# Side-chain substitutions in a minibinder against a bacterial transposase

This site on a bacterial transposase posed a problem of mixed chemistry: a binder had to cover aliphatic and aromatic side chains on and around the strands while accommodating loops rich in histidine, arginine and lysine. The starting design was a helical minibinder of 91 residues. All structures and binding outcomes described here came from computation, and none from experiment.

Target sequence, possibly a single domain of the protein: MPITYPGHYEVRRVSRNGGIRWGSCWVNVSHVLAELDVGFEEIDDGLWEVYFGPVWLGRLHETTGRIIDHLGRAARRKGGNHKGKVLPIS

Starting binder sequence: QSEIDRILDEAEYILDNDPNGFEKVYEIIYRVLELAPSSREVYERAIRWVRRMIRRAQKGELSEEEKEQLKKAMLALLLNLLEDLEAEANQ

Predicted starting complex, target first:
């Protein structure tokens, strides 16, 4: 049976970059899940368990716009931390 | 990071091209899990599901959509485990 989510979950499709829009925020999820649906189950005000099917991806904290795993790490996009790096050639 | 990306690219290639790709990538997942045992409880449900789905694939019971979902779940799981392993190595 294909992966589906219960009706009380919020569902978002992951962009090619590995993120989603959540309200006014961009939230990094996982680059390997690009173009796939990820489920969000609210467990407290502004706190969501995040899943791809049976695979737990962490907890979304709406206050920071970050998904935090069991080790306290924030999810990131592929190549997501190199900022403003410009090659010297045009 | 670039090593994790390289491993994921190789795993995806195996999943796309090797007739035994699911089993081979499962072995990689299991070995990484042995090296990062603190992650075992976190992903136990996912690992059991992957095993069950691989057995179904071996019996010809999965649709193409279900095989694609299995592939993506395995890659997501492997990514998380490799990042866990990297975090332990950096302590």
């Amino acid at each position: 049976m294909p992966i589906t989510y219960p009706g009380h979950y919020e569902v978002r499709r992951v962009s090619r970059n590995g993120g989603i829009r959540w309200g006014s925020c961009w939230v990094n999820v996982s680059h390997v899940l690009a173009e796939l649906d990820v489920g969000f189950e609210e467990i407290d005000d502004g706190l969501w368990e995040v899943y791809f099917g049976p695979v737990w991806l962490g907890r979304l904290h709406e206050t920071t716009g970050r998904i935090i795993d069991h080790l306290g790490r924030a999810a990131r996009r592929k190549g997501g931390n190199h900022k403003g790096k410009v090659l010297p050639i045009s | 990071q670039s090593e994790i990306d390289r491993i994921l690219d190789e795993a995806e290639y195996i999943l796309d091209n090797d007739p035994n790709g699911f089993e081979k990538v499962y072995e990689i997942i299991y070995r990484v899990l042995e090296l990062a045992p603190s992650s075992r409880e976190v992903y136990e449900r996912a690992i059991r599901w992957v095993r069950r789905m691989i057995r179904r694939a071996q019996k010809g019971e999965l649709s193409e959509e279900e095989k694609e979902q299995l592939k993506k779940a395995m890659l997501a799981l492997l990514l998380n485990l490799l990042e866990d392993l990297e975090a332990e190595a950096n302590q």

Each variant was built on the best design at that point, called the incumbent, and compared with it. Substituted residues always belonged to the binder.

## 1. Leu75 and Asp84

This variant carried glutamine in place of Leu75 and serine in place of Asp84, both in helix 4. Leu75 grazed target Val32. Asp84 lay near the like charge of target Asp69, but hydrogen-bonded to the target's His70, contacted its Leu71 and formed a salt bridge with its Arg73.

The variant was expected to be a far weaker binder, and no reliable complex emerged. Losing the aspartate's polar partners may have outweighed any relief of repulsion, although a polar glutamine beside valine could also have contributed.

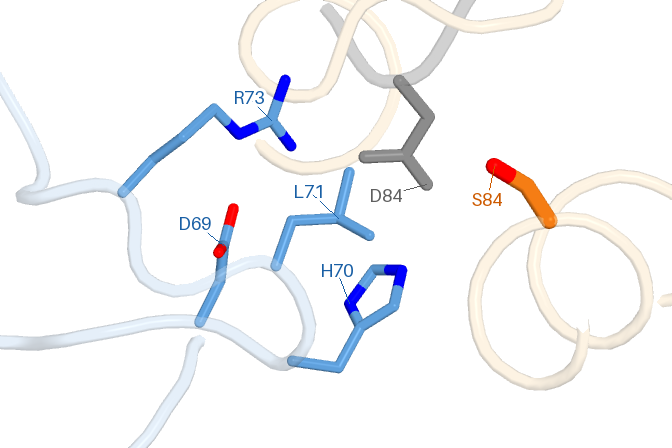
Serine (orange) in place of Asp84 (gray), with the variant overlaid on the earlier pose and target Asp69, His70, Leu71 and Arg73 in blue. Only one of the repeated predictions is pictured each time, with dashes for its possible hydrogen bonds; some don't hold up in repeat predictions, and the text doesn't count them.

## 2. Asp5 and Ser39

Threonine stood in place of Asp5 in helix 1, and leucine in place of Ser39 in helix 3. Asp5 had brushed target His31 and Lys78, and Ser39 target His70. The pair was predicted to be strongly deleterious, leaving the binder's placement uncertain. Such marginal contacts did not explain so large a loss.

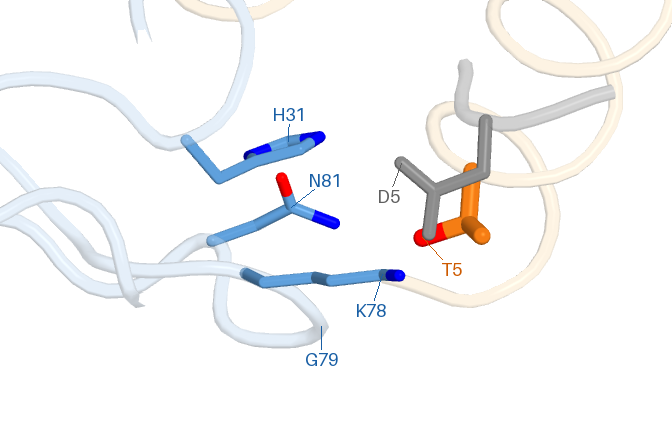
Threonine in place of Asp5, with target His31, Lys78, Gly79 and Asn81.

## 3. Trp49

Helix 3 received tyrosine in place of Trp49, which had rested against target Ile3 and Pro54. The substitution was predicted to be roughly neutral, and the incumbent was retained. Tyr49 kept only the Pro54 contact, while binder Asn80 gained a hydrogen bond to the backbone of target Trp56, perhaps compensating for the smaller ring.

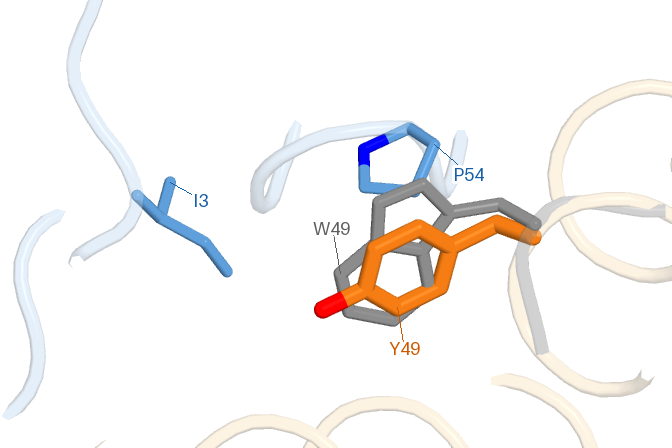
Tyrosine in place of Trp49, with target Ile3 and Pro54.

## 4. Trp49 and Lys72

Isoleucine in place of Trp49 was combined with phenylalanine in place of Lys72. The tryptophan had covered target Ile3 and Pro54, and the helix 4 lysine had lain against target Leu36 and Phe52. A much weaker binder was expected, with no dependable binding geometry. Isoleucine may have lacked the indole's reach, or a rigid ring may have fitted poorly where a flexible chain had been.

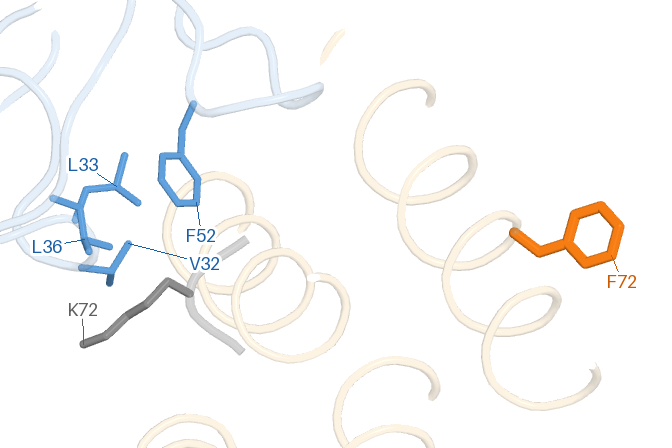
Phenylalanine in place of Lys72, overlaid on the earlier pose, with target Val32, Leu33, Leu36 and Phe52.

## 5. Ser39 and Lys72

The substitutions were glutamine in place of Ser39, which skimmed target His70, and tyrosine in place of Lys72, which contacted target Leu36 and Phe52. Together they were predicted to be deleterious. Tyr72 retained both partners, but Gln39 made no persistent contact and binder Val42 lost target Trp56. Either larger side chain might have shifted the seating of helix 3.

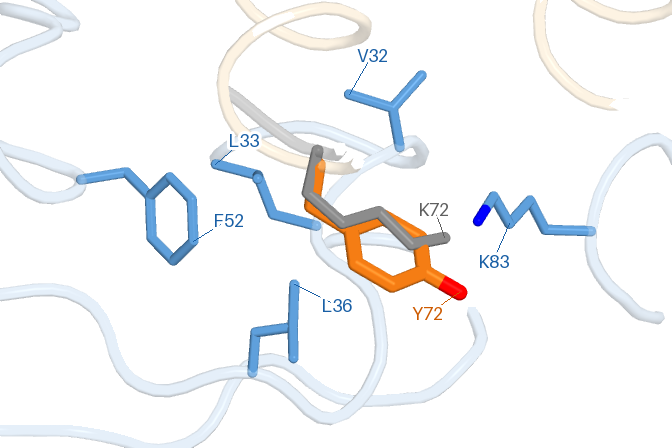
Tyrosine in place of Lys72, with target Val32, Leu33, Leu36, Phe52 and Lys83.

## 6. Val42

Phenylalanine was introduced in place of Val42, a helix 3 residue touching target Trp56 and His70. This variant was expected to be a weaker binder. Phe42 contacted His70 alone, suggesting that the ring was too bulky to settle against both residues as valine had.

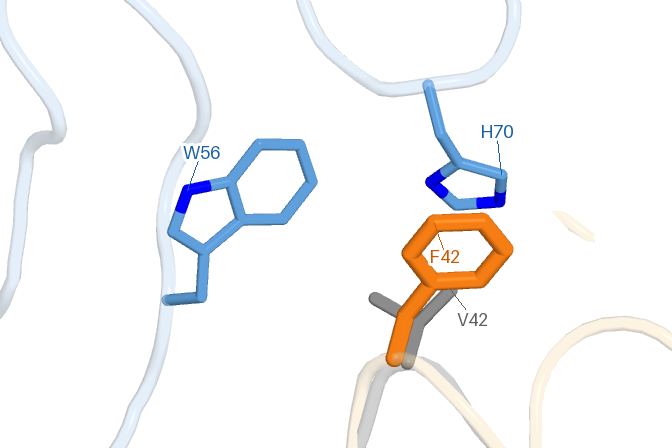
Phenylalanine in place of Val42, with target Trp56 and His70.

## 7. Ala46

A turn further along helix 3, leucine stood in place of Ala46, whose methyl group met target Val55. The substitution was predicted to be severely deleterious, and the binder could not be placed with confidence. The helix probably approached the strand too closely here to admit leucine.

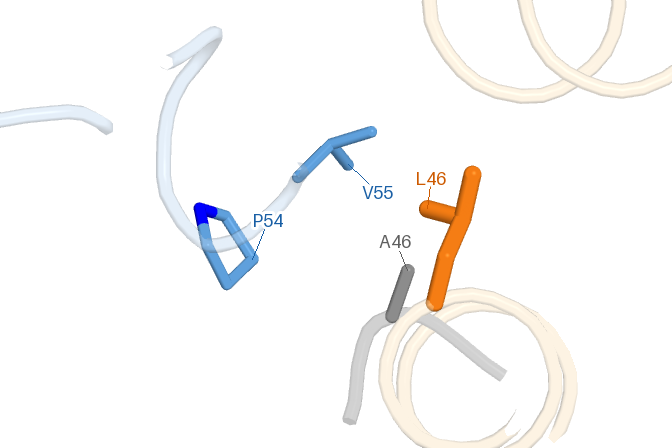
Leucine in place of Ala46, with target Pro54 and Val55.

## 8. Asp5 and Arg45

Glutamate in place of Asp5 accompanied glutamine in place of Arg45. Asp5 had lightly touched target His31 and Lys78, as Arg45 in helix 3 had target Tyr51 and Pro54. The result was expected to be a weaker binder. Glu5 now lay against Lys78, whereas Gln45 had no stable partner. Losing arginine's reach or charge may have cost more than the longer acid supplied.

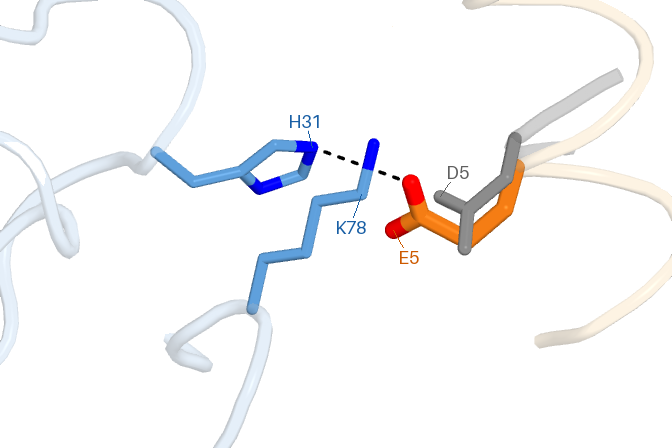
Glutamate in place of Asp5, with target His31 and Lys78.

## 9. Gln69 and Leu75

Helix 4 carried lysine in place of Gln69 and phenylalanine in place of Leu75. Gln69 had contacted target Pro2 and Ile3 and hydrogen-bonded to the latter's backbone, while Leu75 just reached target Val32. The combination was predicted to be highly deleterious and gave no trustworthy complex. Lysine cannot accept a hydrogen bond through its side chain as glutamine can, and phenylalanine adds bulk, so either could have been responsible.

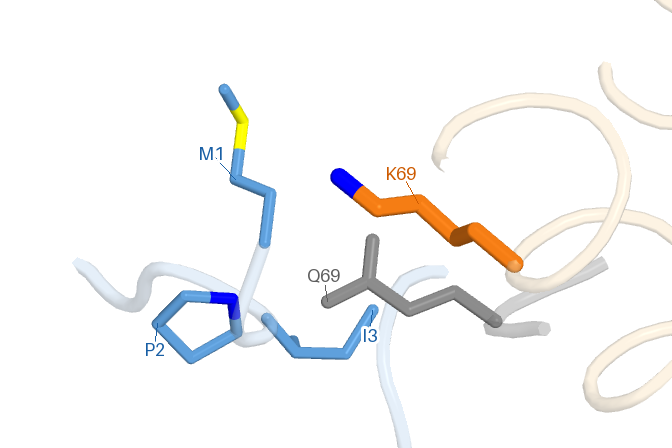
Lysine in place of Gln69, with target Met1, Pro2 and Ile3.

## 10. Arg45 and Leu75

This variant had lysine in place of Arg45, which grazed target Tyr51 and Pro54, and valine in place of Leu75, which grazed target Val32. A weaker binder was expected. Val75 made fuller contact with target Val32, but Lys45 had no lasting contact. As in variant 8, the missing arginine may have mattered, though valine's low helix propensity was another candidate.

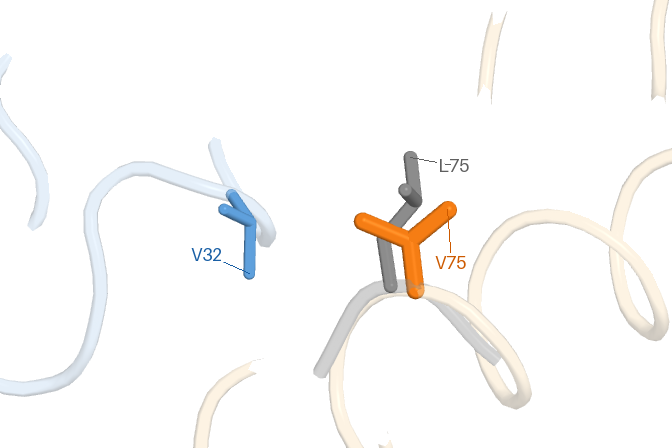
Valine in place of Leu75, with target Val32.

## 11. Tyr43 and Trp49

Helix 3 received phenylalanine in place of Tyr43, which leaned on target His70, and tyrosine in place of Trp49, which covered target Ile3 and Pro54. The variant was expected to be a far weaker binder, and its orientation was unresolved. Because Tyr49 alone had been about neutral, the loss pointed to removal of the Tyr43 hydroxyl, either by itself or together with the smaller ring at position 49.

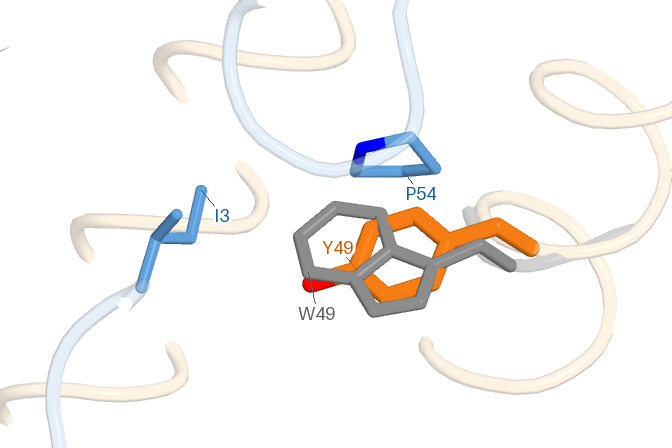
Tyrosine in place of Trp49, with target Ile3 and Pro54.

## 12. Leu77

Tryptophan was put in place of Leu77, a helix 4 residue in slight contact with target Val55. A strongly deleterious effect was predicted, without a credible bound arrangement. The indole may have crowded either the interface or the binder's own core.

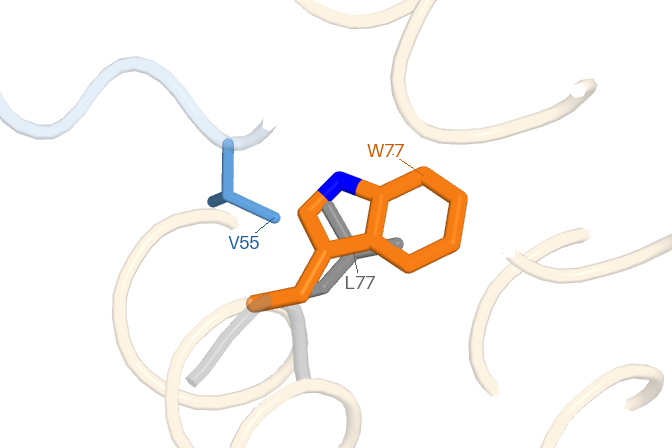
Tryptophan in place of Leu77, with target Val55.

## 13. Ala89

Near the end of helix 4, leucine stood in place of Ala89, which had no consistent target contact. The substitution was predicted to be beneficial, and this variant became the incumbent. Leu89 rested against target Lys85 and formed a backbone hydrogen bond with it. The longer side chain plausibly reached the lysine's methylene groups, helping to secure the helix end against that loop.

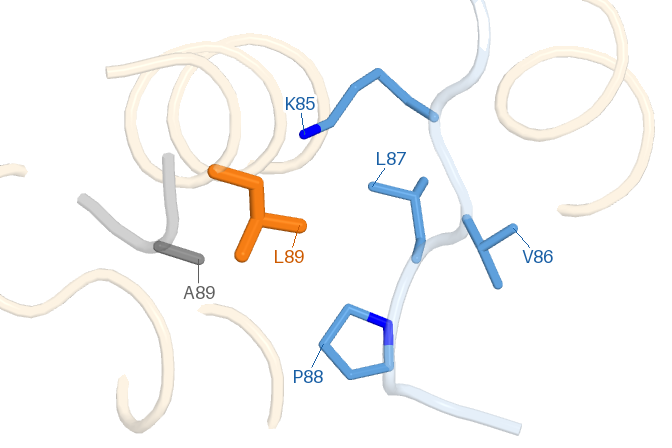
Leucine in place of Ala89, with target Lys85, Val86, Leu87 and Pro88.

## 14. Leu15 and Gln69

Valine in place of Leu15 was paired with glutamate in place of Gln69. Leu15, in helix 1, had no regular target partner, whereas Gln69 contacted target Pro2 and Ile3 and bonded to the Ile3 backbone. Expected to be a stronger binder, the variant became the incumbent.

Glu69 preserved those interactions, and Val15 remained off the interface. Binder Leu75 settled against target Val32, while binder Glu66 lost target Pro2. A carboxylate may have suited the backbone near the target's amino terminus, but repacking around Val15 could not be excluded.

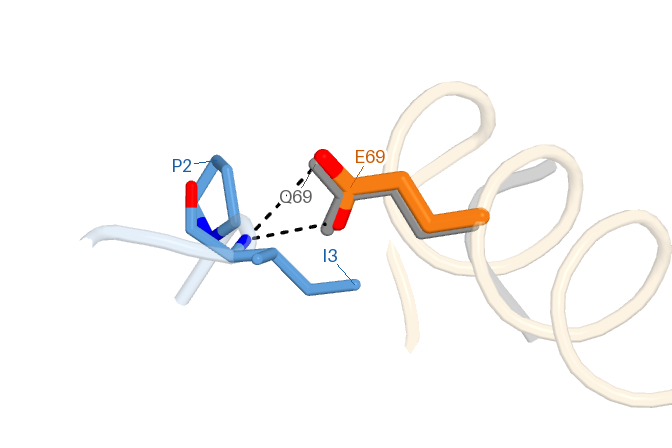
Glutamate in place of Gln69, with target Pro2 and Ile3.

## 15. Leu35 and Ile54

Methionine stood in place of Leu35 in helix 2, and threonine in place of Ile54 in helix 3. Neither original residue had consistently touched the target. The pair was predicted to be deleterious. The replacements also lacked stable contacts, so the interface offered no explanation; poorer packing within the binder was one possibility.

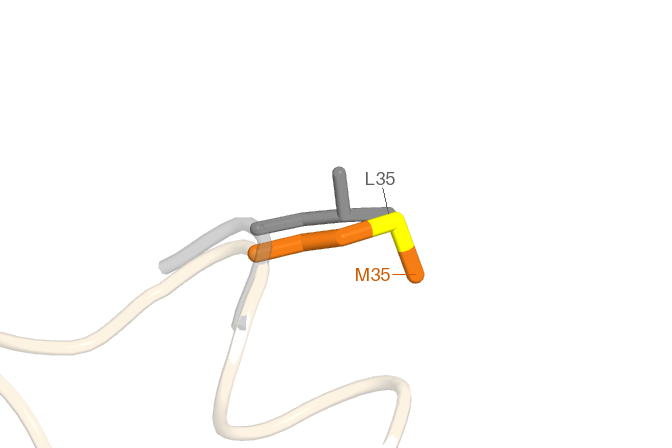
Methionine in place of Leu35, with no target residue near enough to be drawn.

## 16. Glu65 and Glu68

Helix 4 received isoleucine in place of Glu65, which contacted target Pro2, and arginine in place of Glu68, which had no persistent target partner. A stronger binder was expected, and both substitutions were carried forward.

Ile65 kept the Pro2 contact, and Arg68 brushed target Leu36. Elsewhere, binder Arg31 met target Ile89, and binder Asn90 hydrogen-bonded to target Lys85. A nonpolar neighbor may have suited the proline, or arginine may have eased repulsion along an acidic stretch of the binder, but the effects were not separated.

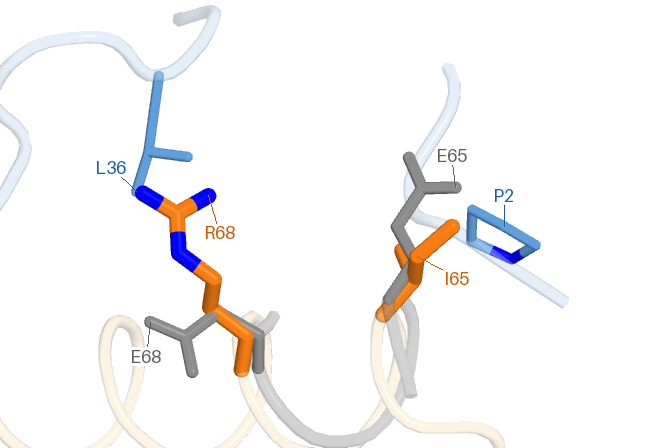
Isoleucine in place of Glu65 and arginine in place of Glu68, with target Pro2 and Leu36.

## 17. Leu8 and Leu82

Tyrosine in place of Leu8 accompanied valine in place of Leu82. Leu8 in helix 1 had skimmed target His31 and Val32, and Leu82 in helix 4 had lain against target Leu87. The pair was predicted to be severely deleterious and yielded no reliable complex. Tyrosine may have been too large, or valine too short to maintain the leucine contact.

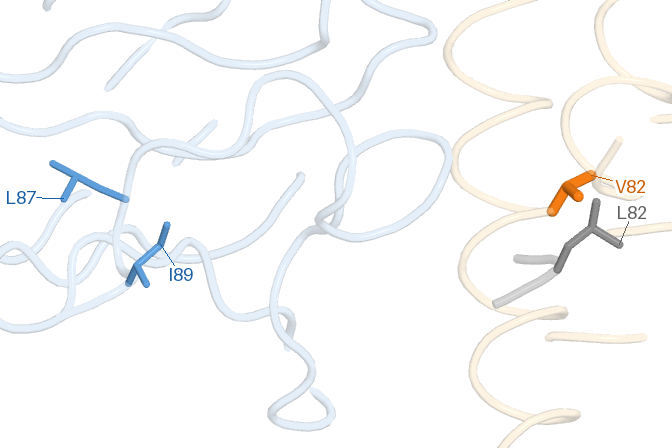
Valine in place of Leu82, with target Leu87 and Ile89.

## The resulting design and the target's preferences

The best design was variant 16, which had a confidently modelled interface and was expected to be a far stronger binder than the starting design. It had accumulated Val15, Ile65, Arg68, Glu69 and Leu89.

Final binder sequence: QSEIDRILDEAEYIVDNDPNGFEKVYEIIYRVLELAPSSREVYERAIRWVRRMIRRAQKGELSEIEKRELKKAMLALLLNLLEDLEAELNQ

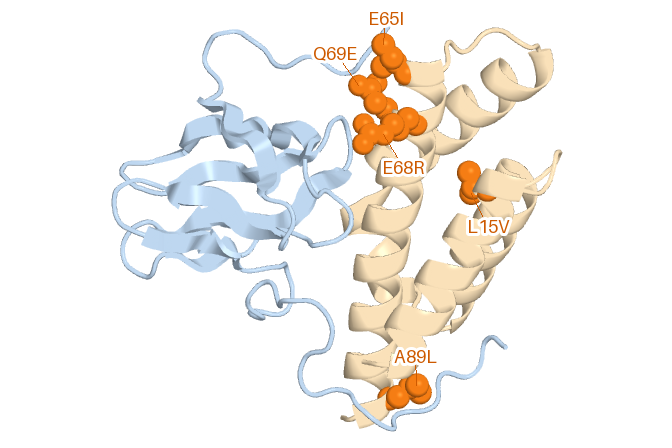
The final complex, with the target pale blue, the binder pale orange and side chains differing from the start shown as orange spheres.

The predictions favored an interface carried mainly by binder helices 3 and 4. In helix 3, this meant compact residues at 42 and 46, facing target Trp56 and Val55 respectively, and an aromatic ring at 49 over target Pro54. Paired substitutions also suggested keeping binder Tyr43 and Arg45.

In helix 4, the favored pattern was a hydrogen-bond acceptor at 69 for the backbone of target Ile3, lysine at 72 across target Leu36 and Phe52, and leucines at 75 and 82 for target Val32 and Leu87, although this evidence also came from pairs. Acidic residues served the polar loops, with binder Asp84 bonding to target His70, and binder Glu83 and Glu86 forming salt bridges with target Arg76.

Predicted gains came largely from the ends of helix 4: leucine at 89, although its own contact with target Lys85 did not persist in the final model, and isoleucine at 65 together with arginine at 68. The predictions disfavored added bulk at binder positions 42, 46 and 77, and cautioned against assuming that residues with little target contact could be changed freely.